# An antibody Fv at the surface of an SRPBCC family protein

Target, an SRPBCC family protein from Actinomycetes: MIRNVHSRDLGVPAGPFVDRIQELWPPAWGRQEFDRPLGVGADGGHGPIRYHCTEYVPGSSITFEFSDRDGTHTLSASGTVLTHELIGRFALARRLQWALVIRWLHDACLEDFLDGCERAAGREPAAPARWSPWVRLVRRAFGLLMRQRQRA

Starting antibody Fv: VH: QVQLVQSGGEVKKPGASVKVSCKASGYDFSYNAISWVRQAPGQGLEWMGWIDAYQRKIKYAQKVQGRVSMTIDTHTSTANMELRSLRSDDTAVYYCAKMPIIQTVKKTYYEIDVWGQGTTVTVSS VL: DVVMTQSPLSLPVTLGQPASISCRSSQSVLNSKGNYYLSWFQQRPGQSPRRLIYKASNRASGVPDRFSGSGSGTDFTLKISRVEAEDVGVYYCMQDFQSPFTFGGGTKVEIK

The two are predicted to dock like this:
Amino acid sequence: MIRNVHSRDLGVPAGPFVDRIQELWPPAWGRQEFDRPLGVGADGGHGPIRYHCTEYVPGSSITFEFSDRDGTHTLSASGTVLTHELIGRFALARRLQWALVIRWLHDACLEDFLDGCERAAGREPAAPARWSPWVRLVRRAFGLLMRQRQRA
Amino acid sequence: QVQLVQSGGEVKKPGASVKVSCKASGYDFSYNAISWVRQAPGQGLEWMGWIDAYQRKIKYAQKVQGRVSMTIDTHTSTANMELRSLRSDDTAVYYCAKMPIIQTVKKTYYEIDVWGQGTTVTVSS
Amino acid sequence: DVVMTQSPLSLPVTLGQPASISCRSSQSVLNSKGNYYLSWFQQRPGQSPRRLIYKASNRASGVPDRFSGSGSGTDFTLKISRVEAEDVGVYYCMQDFQSPFTFGGGTKVEIK
Repeated sequence: MIRNVHSRDLGVPAGPFVDRIQELWPPAWGRQEFDRPLGVGADGGHGPIRYHCTEYVPGSSITFEFSDRDGTHTLSASGTVLTHELIGRFALARRLQWALVIRWLHDACLEDFLDGCERAAGREPAAPARWSPWVRLVRRAFGLLMRQRQRA
Repeated sequence: QVQLVQSGGEVKKPGASVKVSCKASGYDFSYNAISWVRQAPGQGLEWMGWIDAYQRKIKYAQKVQGRVSMTIDTHTSTANMELRSLRSDDTAVYYCAKMPIIQTVKKTYYEIDVWGQGTTVTVSS
Repeated sequence: DVVMTQSPLSLPVTLGQPASISCRSSQSVLNSKGNYYLSWFQQRPGQSPRRLIYKASNRASGVPDRFSGSGSGTDFTLKISRVEAEDVGVYYCMQDFQSPFTFGGGTKVEIK
């Protein structure tokens, strides 16, 4: 089982940022788009990552299940802290893909997202996210595909 | 901080009506539900109903069905409960309580997390 | 309707000693995702109720860690590991799995 957690103290009540996940999603990682307004039953994702909403507590948390694999990701708020948690029960090949490639992209994406949330909350992150050389390399390889999807 | 402030205590005669108000602060009222619960003197807690500001749904307990009306005003973040045709056994402390709305594919769930201070309603002739 | 049965009705305890309160539901309060919709509330003398535990075992924010909840099936327990003077009051379990929401009869905790 894979468990990946990212958190950020926004310094203001974090609940409203849960509801704004689609608005605040970093554009560099593909716009987060769905087949209907965000809420339970909304099906979509960002770039090649596909998921659908299975639980929503307005102002508190939102949960998605991956459409093509066994796993979830949740954005939740507790006080001023916003937390994103990914849980994956992936087959061996996908666990290797995660460890070598996808985890690093995911980490970079989530830190960009949390930086954006902190800026929307009215303050500059103390340690802004920086992409590693590996992340930059992999992004160049996928960049053409992501730009093609965004142009649709 | 989350806070629910209720209207002051009231003394009523049998057959009258009472309206208890509950003003919310510290959270987004329109994303949450309000439950009403009462407690007769020396007794336990009795659920009366809830009103869901987000899904715009209401549910009343069977015992008070037909005598109770629950409303909300999202502009003032205020919930109101009116109980009509009062009887002496309606003497109780009436609480409002905040509930997050937990939507799932199968159904919506609720959880009481914060209570108001209570409003004493005394029904006597 | 789901009937919630608490025991004991009265629980005299010695300061610093553990206390345990039982709650039983007449039918399941478990959803398809494995969450129990059972909460515990504390009502100190002259005060409104305060949430201690939600989803059977999760401690609410600001609740001391001496409070814990557990349970499976239809049997649930609230434990206080070391009772303090401020723990005096009546404790209620509640199910919010389905309407009508129902409470246990309460357990009065007092220092002997």

The target site ran along a strand, T54 to V57, and turned through P58 and G59 to S60, with loop residue V40 and helical D19 nearby. The antibody's CDR-H3 lay along the strand, CDR-H1 and CDR-H2 met P58, and light-chain K33 formed a salt bridge with target E65. Numbering is sequential along each chain. All structures and outcomes here were model predictions, and experiments might show different effects.

## The loops around target P58

The first step combined heavy-chain Y31→F, Y54→S, I101→L and T104→H. Both tyrosines had rested on target P58, I101 had grazed Y56, V57 and P58, and T104 had packed against E55. Predicted affinity decreased sharply, and the variant could not be placed reliably. Aromatic rings stack well on proline, so losing heavy-chain Y54 may have contributed.

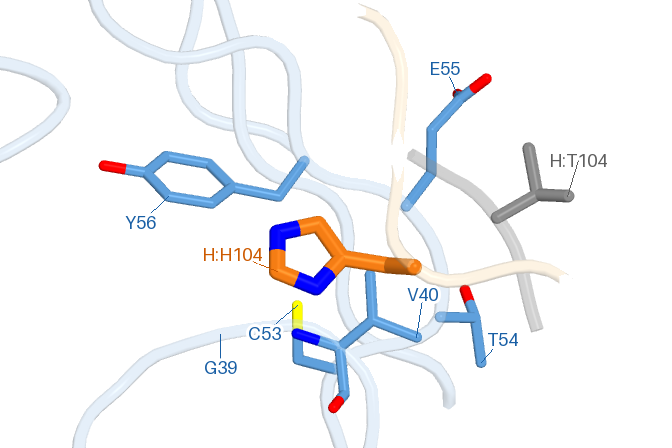
Heavy-chain T104→H, overlaid on the earlier pose near target T54, E55 and Y56, with the old side chain gray, the new one orange and target residues blue. Here and below, any dashes link polar atoms that lie close in one sampled model; the text goes by what most predictions agree on, which may be fewer bonds.

Again from the starting design, heavy-chain Y31→H and I101→L altered the ring on target P58 and the light contact with Y56 to P58. The pair was computed to be strongly unfavorable. With no dependable pose, neither substitution could be singled out.

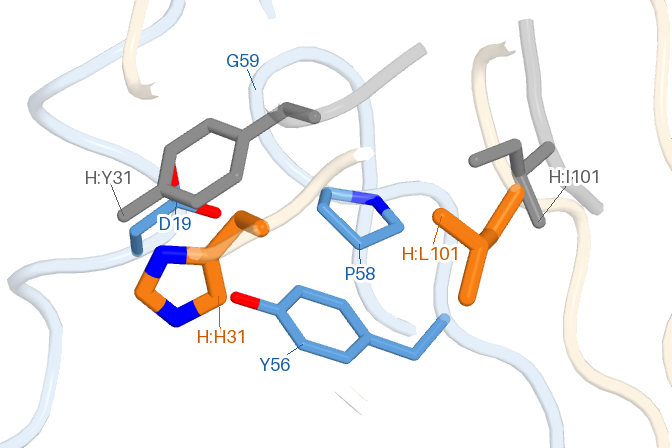
Heavy-chain Y31→H and I101→L beside target D19, Y56 and P58.

Next came heavy-chain Y31→R and P100→L, replacing the same tyrosine on target P58 and a proline that just reached V57. The modelled interface improved, and this became the working design. R31 packed against target D19 and P58 and hydrogen-bonded to Y56, while L100 settled against V57. A long cationic side chain plausibly suited the acidic D19, although the leucine may have shared the credit.

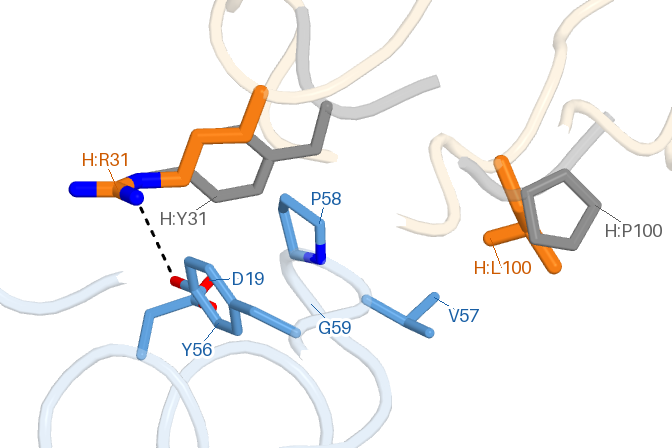
Heavy-chain Y31→R and P100→L with target D19, Y56, V57 and P58.

The fourth step made heavy-chain R31→T, Y54→W, I101→M and V105→Y. The old residues had touched, respectively, target D19, Y56 and P58; P58; the Y56 to P58 stretch, lightly; and T54. The modelled interaction became much weaker, and the pose was uncertain. Threonine lacks arginine's reach and charge, and the larger rings may have crowded the site.

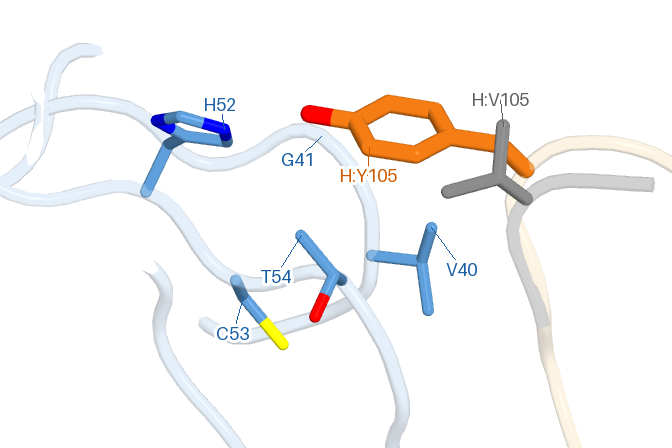
Heavy-chain V105→Y near target V40, H52 and T54.

## The target strand and its flanks

Heavy-chain Q103→I changed a residue whose contact had been a backbone-to-backbone hydrogen bond with target Y56. Predicted affinity increased, and the isoleucine was carried forward. The backbone bond survived, and the side chain now packed against target V40, Y56 and P58. It probably covered a hydrophobic patch that the polar glutamine had left unused.

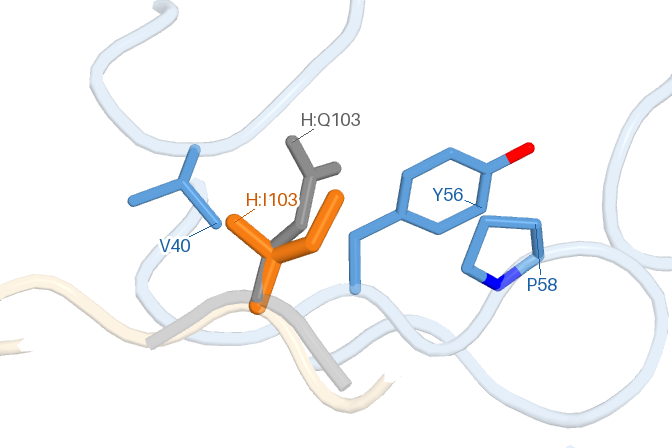
Heavy-chain Q103→I among target V40, Y56 and P58.

Step six joined heavy-chain F29→I and N32→Y with light-chain D96→H and S99→T. Of the old residues, only N32 had touched the target, brushing P58. The set was computed to be favorable, and all four entered the working design. Y32 lightly touched target P58 and G59, and the others still made no steady contact, leaving the gain largely unexplained. In this design, heavy-chain R31 also formed a salt bridge with target D19.

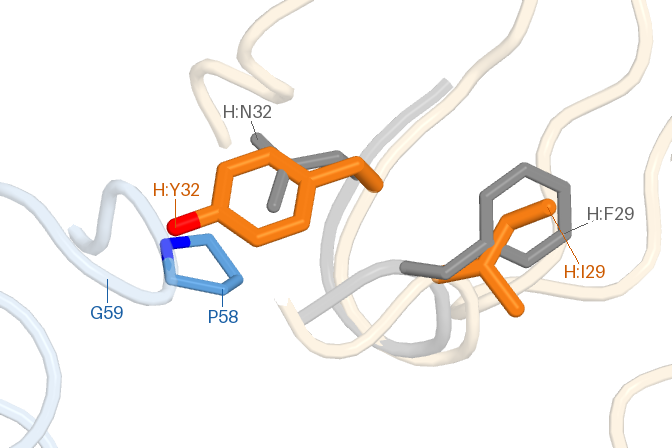
Heavy-chain N32→Y and F29→I, shown with target P58 and G59.

Heavy-chain T104→D and V105→T then replaced residues packed against target E55 and T54, respectively. The modelled interface deteriorated, so neither was kept. T105 touched target V40 and T54, and light-chain K33 gained a hydrogen bond to the T54 backbone. However, D104 put a negative charge close to target E55, and repulsion may have outweighed those contacts.

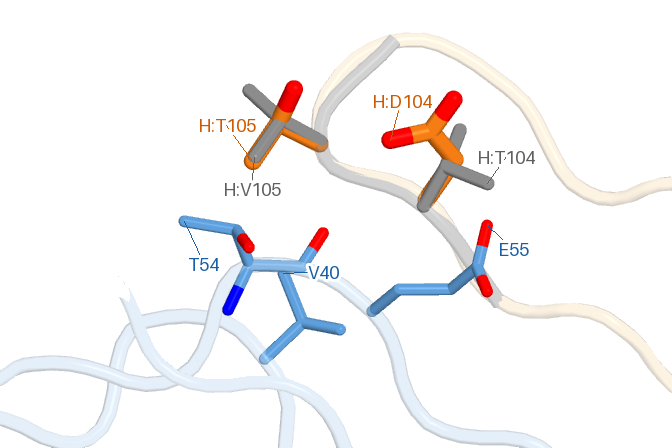
Heavy-chain T104→D and V105→T opposite target V40, T54 and E55.

In step eight, heavy-chain I101→Y enlarged a residue that had only skimmed target Y56, V57 and P58. This substitution alone brought a large decrease in predicted affinity, with no reliable pose. The isoleucine may have mattered more for shaping CDR-H3 than its sparse contacts suggested.

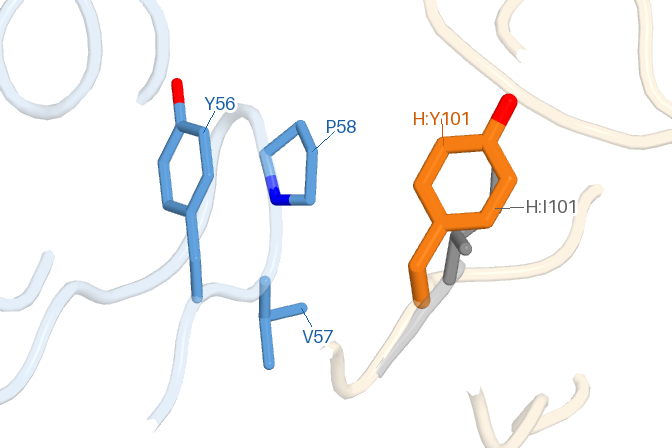
Heavy-chain I101→Y beside target Y56, V57 and P58.

The following step paired heavy-chain I101→L, at that same light contact, with V105→T, at the valine on target T54. The modelled interaction got weaker. L101 grazed the same residues and T105 touched target V40 and T54, but heavy-chain T104 lost its packing on E55. Altered branching at 101 or added polarity at 105 may have shifted the loop.

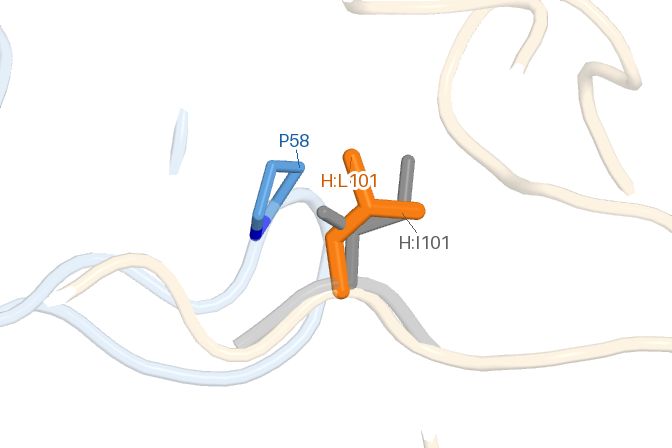
Heavy-chain I101→L next to target P58.

## Target D19, E55 and their neighbours

Step ten introduced heavy-chain R31→K, Y32→R, I101→P and I102→K. R31 had engaged target D19 and Y56, Y32 had brushed P58 and G59, I101 had grazed Y56 to P58, and I102 had packed on E55 and V57. The combination was computed to be highly unfavorable. Yet K31 bridged to target D19, R32 hydrogen-bonded to the P58 backbone, and K102 kept its packing while adding a salt bridge with E55. These polar contacts may not have repaid the cost of shedding water, or P101 may have strained the loop.

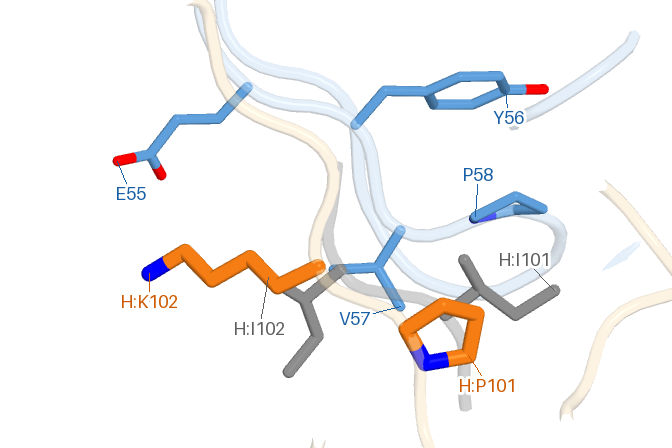
Heavy-chain I102→K and I101→P along target E55, Y56, V57 and P58.

Heavy-chain R31→P and I103→V followed. The arginine had held target D19 and Y56, while the isoleucine had covered V40 and P58 and bonded to the Y56 backbone. Predicted affinity decreased steeply. P31 rested on target P58 without the salt bridge or hydrogen bond, and V103 retained V40 and the backbone bond but lost P58. Both losses probably mattered.

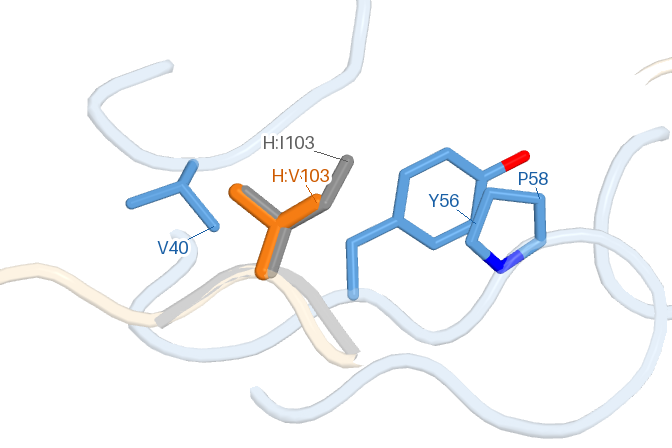
Heavy-chain I103→V with target V40, Y56 and P58.

Step twelve, heavy-chain R31→K and Y32→S, revisited the arginine on target D19 and Y56 and the tyrosine grazing P58 and G59. Predicted affinity was essentially unchanged, and the working design stood. K31 kept the D19 salt bridge and packed on P58, without the Y56 hydrogen bond, while S32 made no steady contact. Elsewhere, light-chain K33 regained target E65 and heavy-chain T104 lost E55. Positive charge at 31 thus seemed more important than arginine itself, and the ring at 32 appeared dispensable in this pairing.

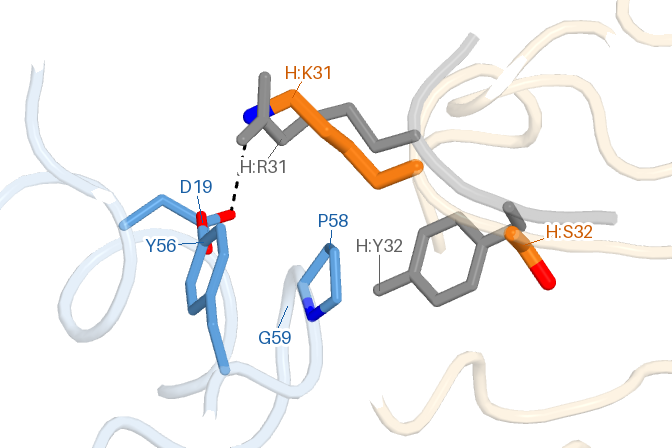
Heavy-chain R31→K and Y32→S near target D19, Y56, P58 and G59.

## Around target V40, V57 and P58

The next step made heavy-chain Y32→W, I101→L, I102→A and I103→Q. The first two positions had lightly touched the target around P58. I102 had packed on E55 and V57, and I103 on V40 and P58, alongside its backbone bond. The modelled interface deteriorated severely, leaving no trustworthy pose. Removing two adjacent isoleucines probably stripped away much of the nonpolar contact, although the other substitutions could have contributed.

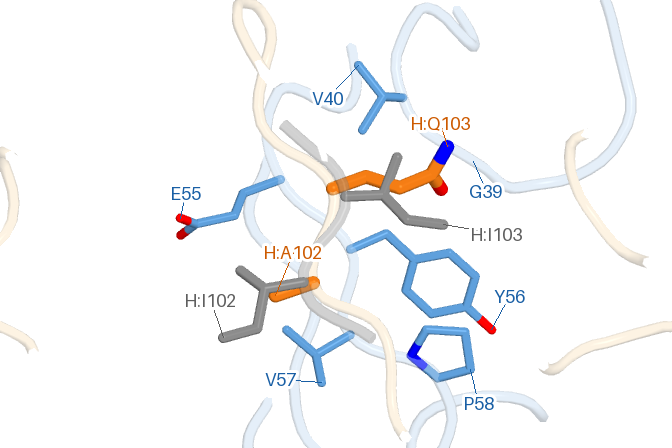
Heavy-chain I103→Q and I102→A with target V40, E55, Y56, V57 and P58.

Heavy-chain R31→Y, L100→T, I101→K and V105→S were then tried together. R31 had bound target D19 and Y56, L100 had by now only skimmed V57 and S60, I101 had grazed Y56 to P58, and V105 had packed on T54. The modelled interaction became far weaker, and no convincing placement emerged. Removing the charge at 31 while making three hydrophobic CDR-H3 residues polar offered several possible causes.

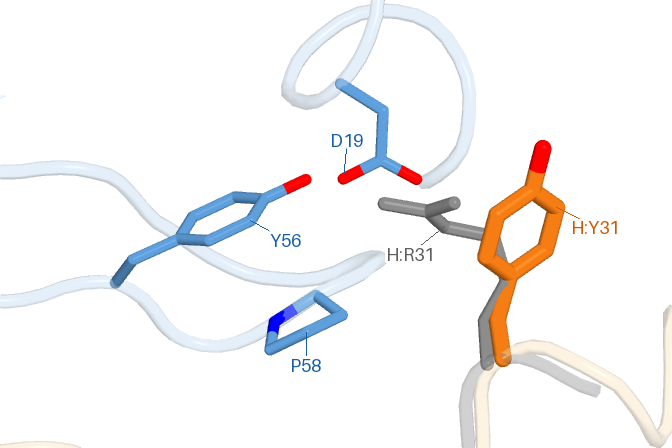
Heavy-chain R31→Y, overlaid on the earlier pose, near target D19, Y56 and P58.

In step fifteen, heavy-chain Y32→L and I103→D replaced the ring brushing target P58 and G59 and the isoleucine spanning V40 and P58. The change was computed to be very unfavorable. L32 made no steady contact, and D103 kept target V40 and the Y56 backbone bond but lost P58. Light-chain K33 again paired with target E65. Since serine had been tolerated at 32, a carboxylate against the hydrophobic patch was the likelier cause.

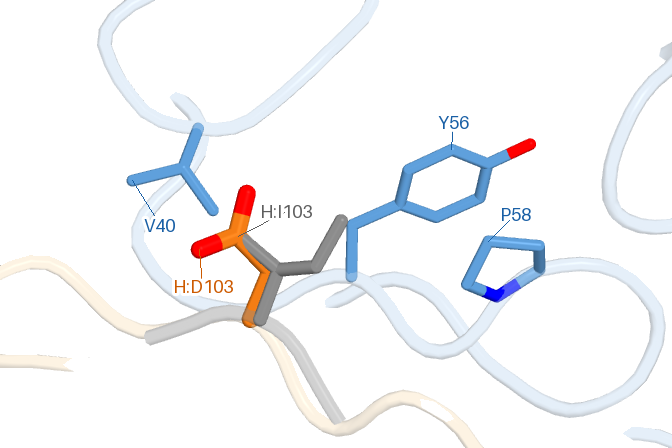
Heavy-chain I103→D facing target V40, Y56 and P58.

Heavy-chain I103→V, made alone, shortened that same side chain on target V40 and P58 by one carbon. Predicted affinity decreased, and isoleucine was retained. Valine preserved the V40 contact and the Y56 backbone bond but fell short of P58, suggesting that reach mattered as well as hydrophobicity. The steeper loss in step eleven therefore pointed to an additional cost from heavy-chain R31→P.

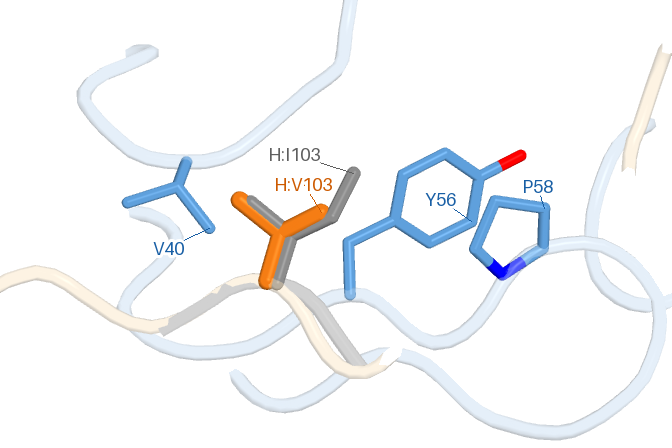
Heavy-chain I103→V between target V40, Y56 and P58.

## The interface as a whole

The best design was the one reached in step six. It carried heavy-chain F29→I, Y31→R, N32→Y, P100→L and Q103→I, with light-chain D96→H and S99→T. Its interface was modelled with confidence, and its predicted affinity was far higher than at the start.

Final antibody Fv: VH: QVQLVQSGGEVKKPGASVKVSCKASGYDISRYAISWVRQAPGQGLEWMGWIDAYQRKIKYAQKVQGRVSMTIDTHTSTANMELRSLRSDDTAVYYCAKMLIIITVKKTYYEIDVWGQGTTVTVSS VL: DVVMTQSPLSLPVTLGQPASISCRSSQSVLNSKGNYYLSWFQQRPGQSPRRLIYKASNRASGVPDRFSGSGSGTDFTLKISRVEAEDVGVYYCMQHFQTPFTFGGGTKVEIK

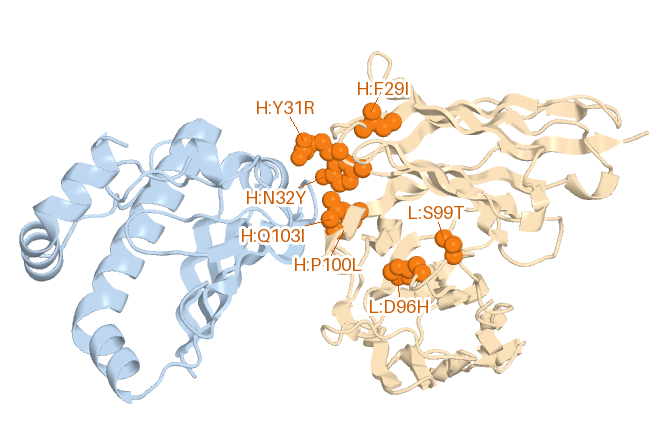
The final complex, with the target pale blue, the antibody pale orange and side chains that differ from the start as orange spheres.

The predictions favored a largely nonpolar CDR-H3 lying along the target strand. The clearest preference was at heavy-chain 103, for a hydrophobic side chain long enough to span target V40 and P58 while its backbone bonded to Y56. Heavy-chain 31 was best served by a long, positive side chain, arginine or apparently lysine, facing target D19. Heavy-chain Y54 on target P58, I102 on E55 and V57, T104 on E55 and V105 on T54 completed the interface, although none was varied alone.

The predictions argued against shortening heavy-chain 103 or making it acidic, against an acid facing target E55, and against replacing heavy-chain I101, especially with a bulky ring. They also cautioned against trading hydrophobic packing for polar contacts, since an added salt bridge or hydrogen bond did not guarantee a stronger modelled interaction.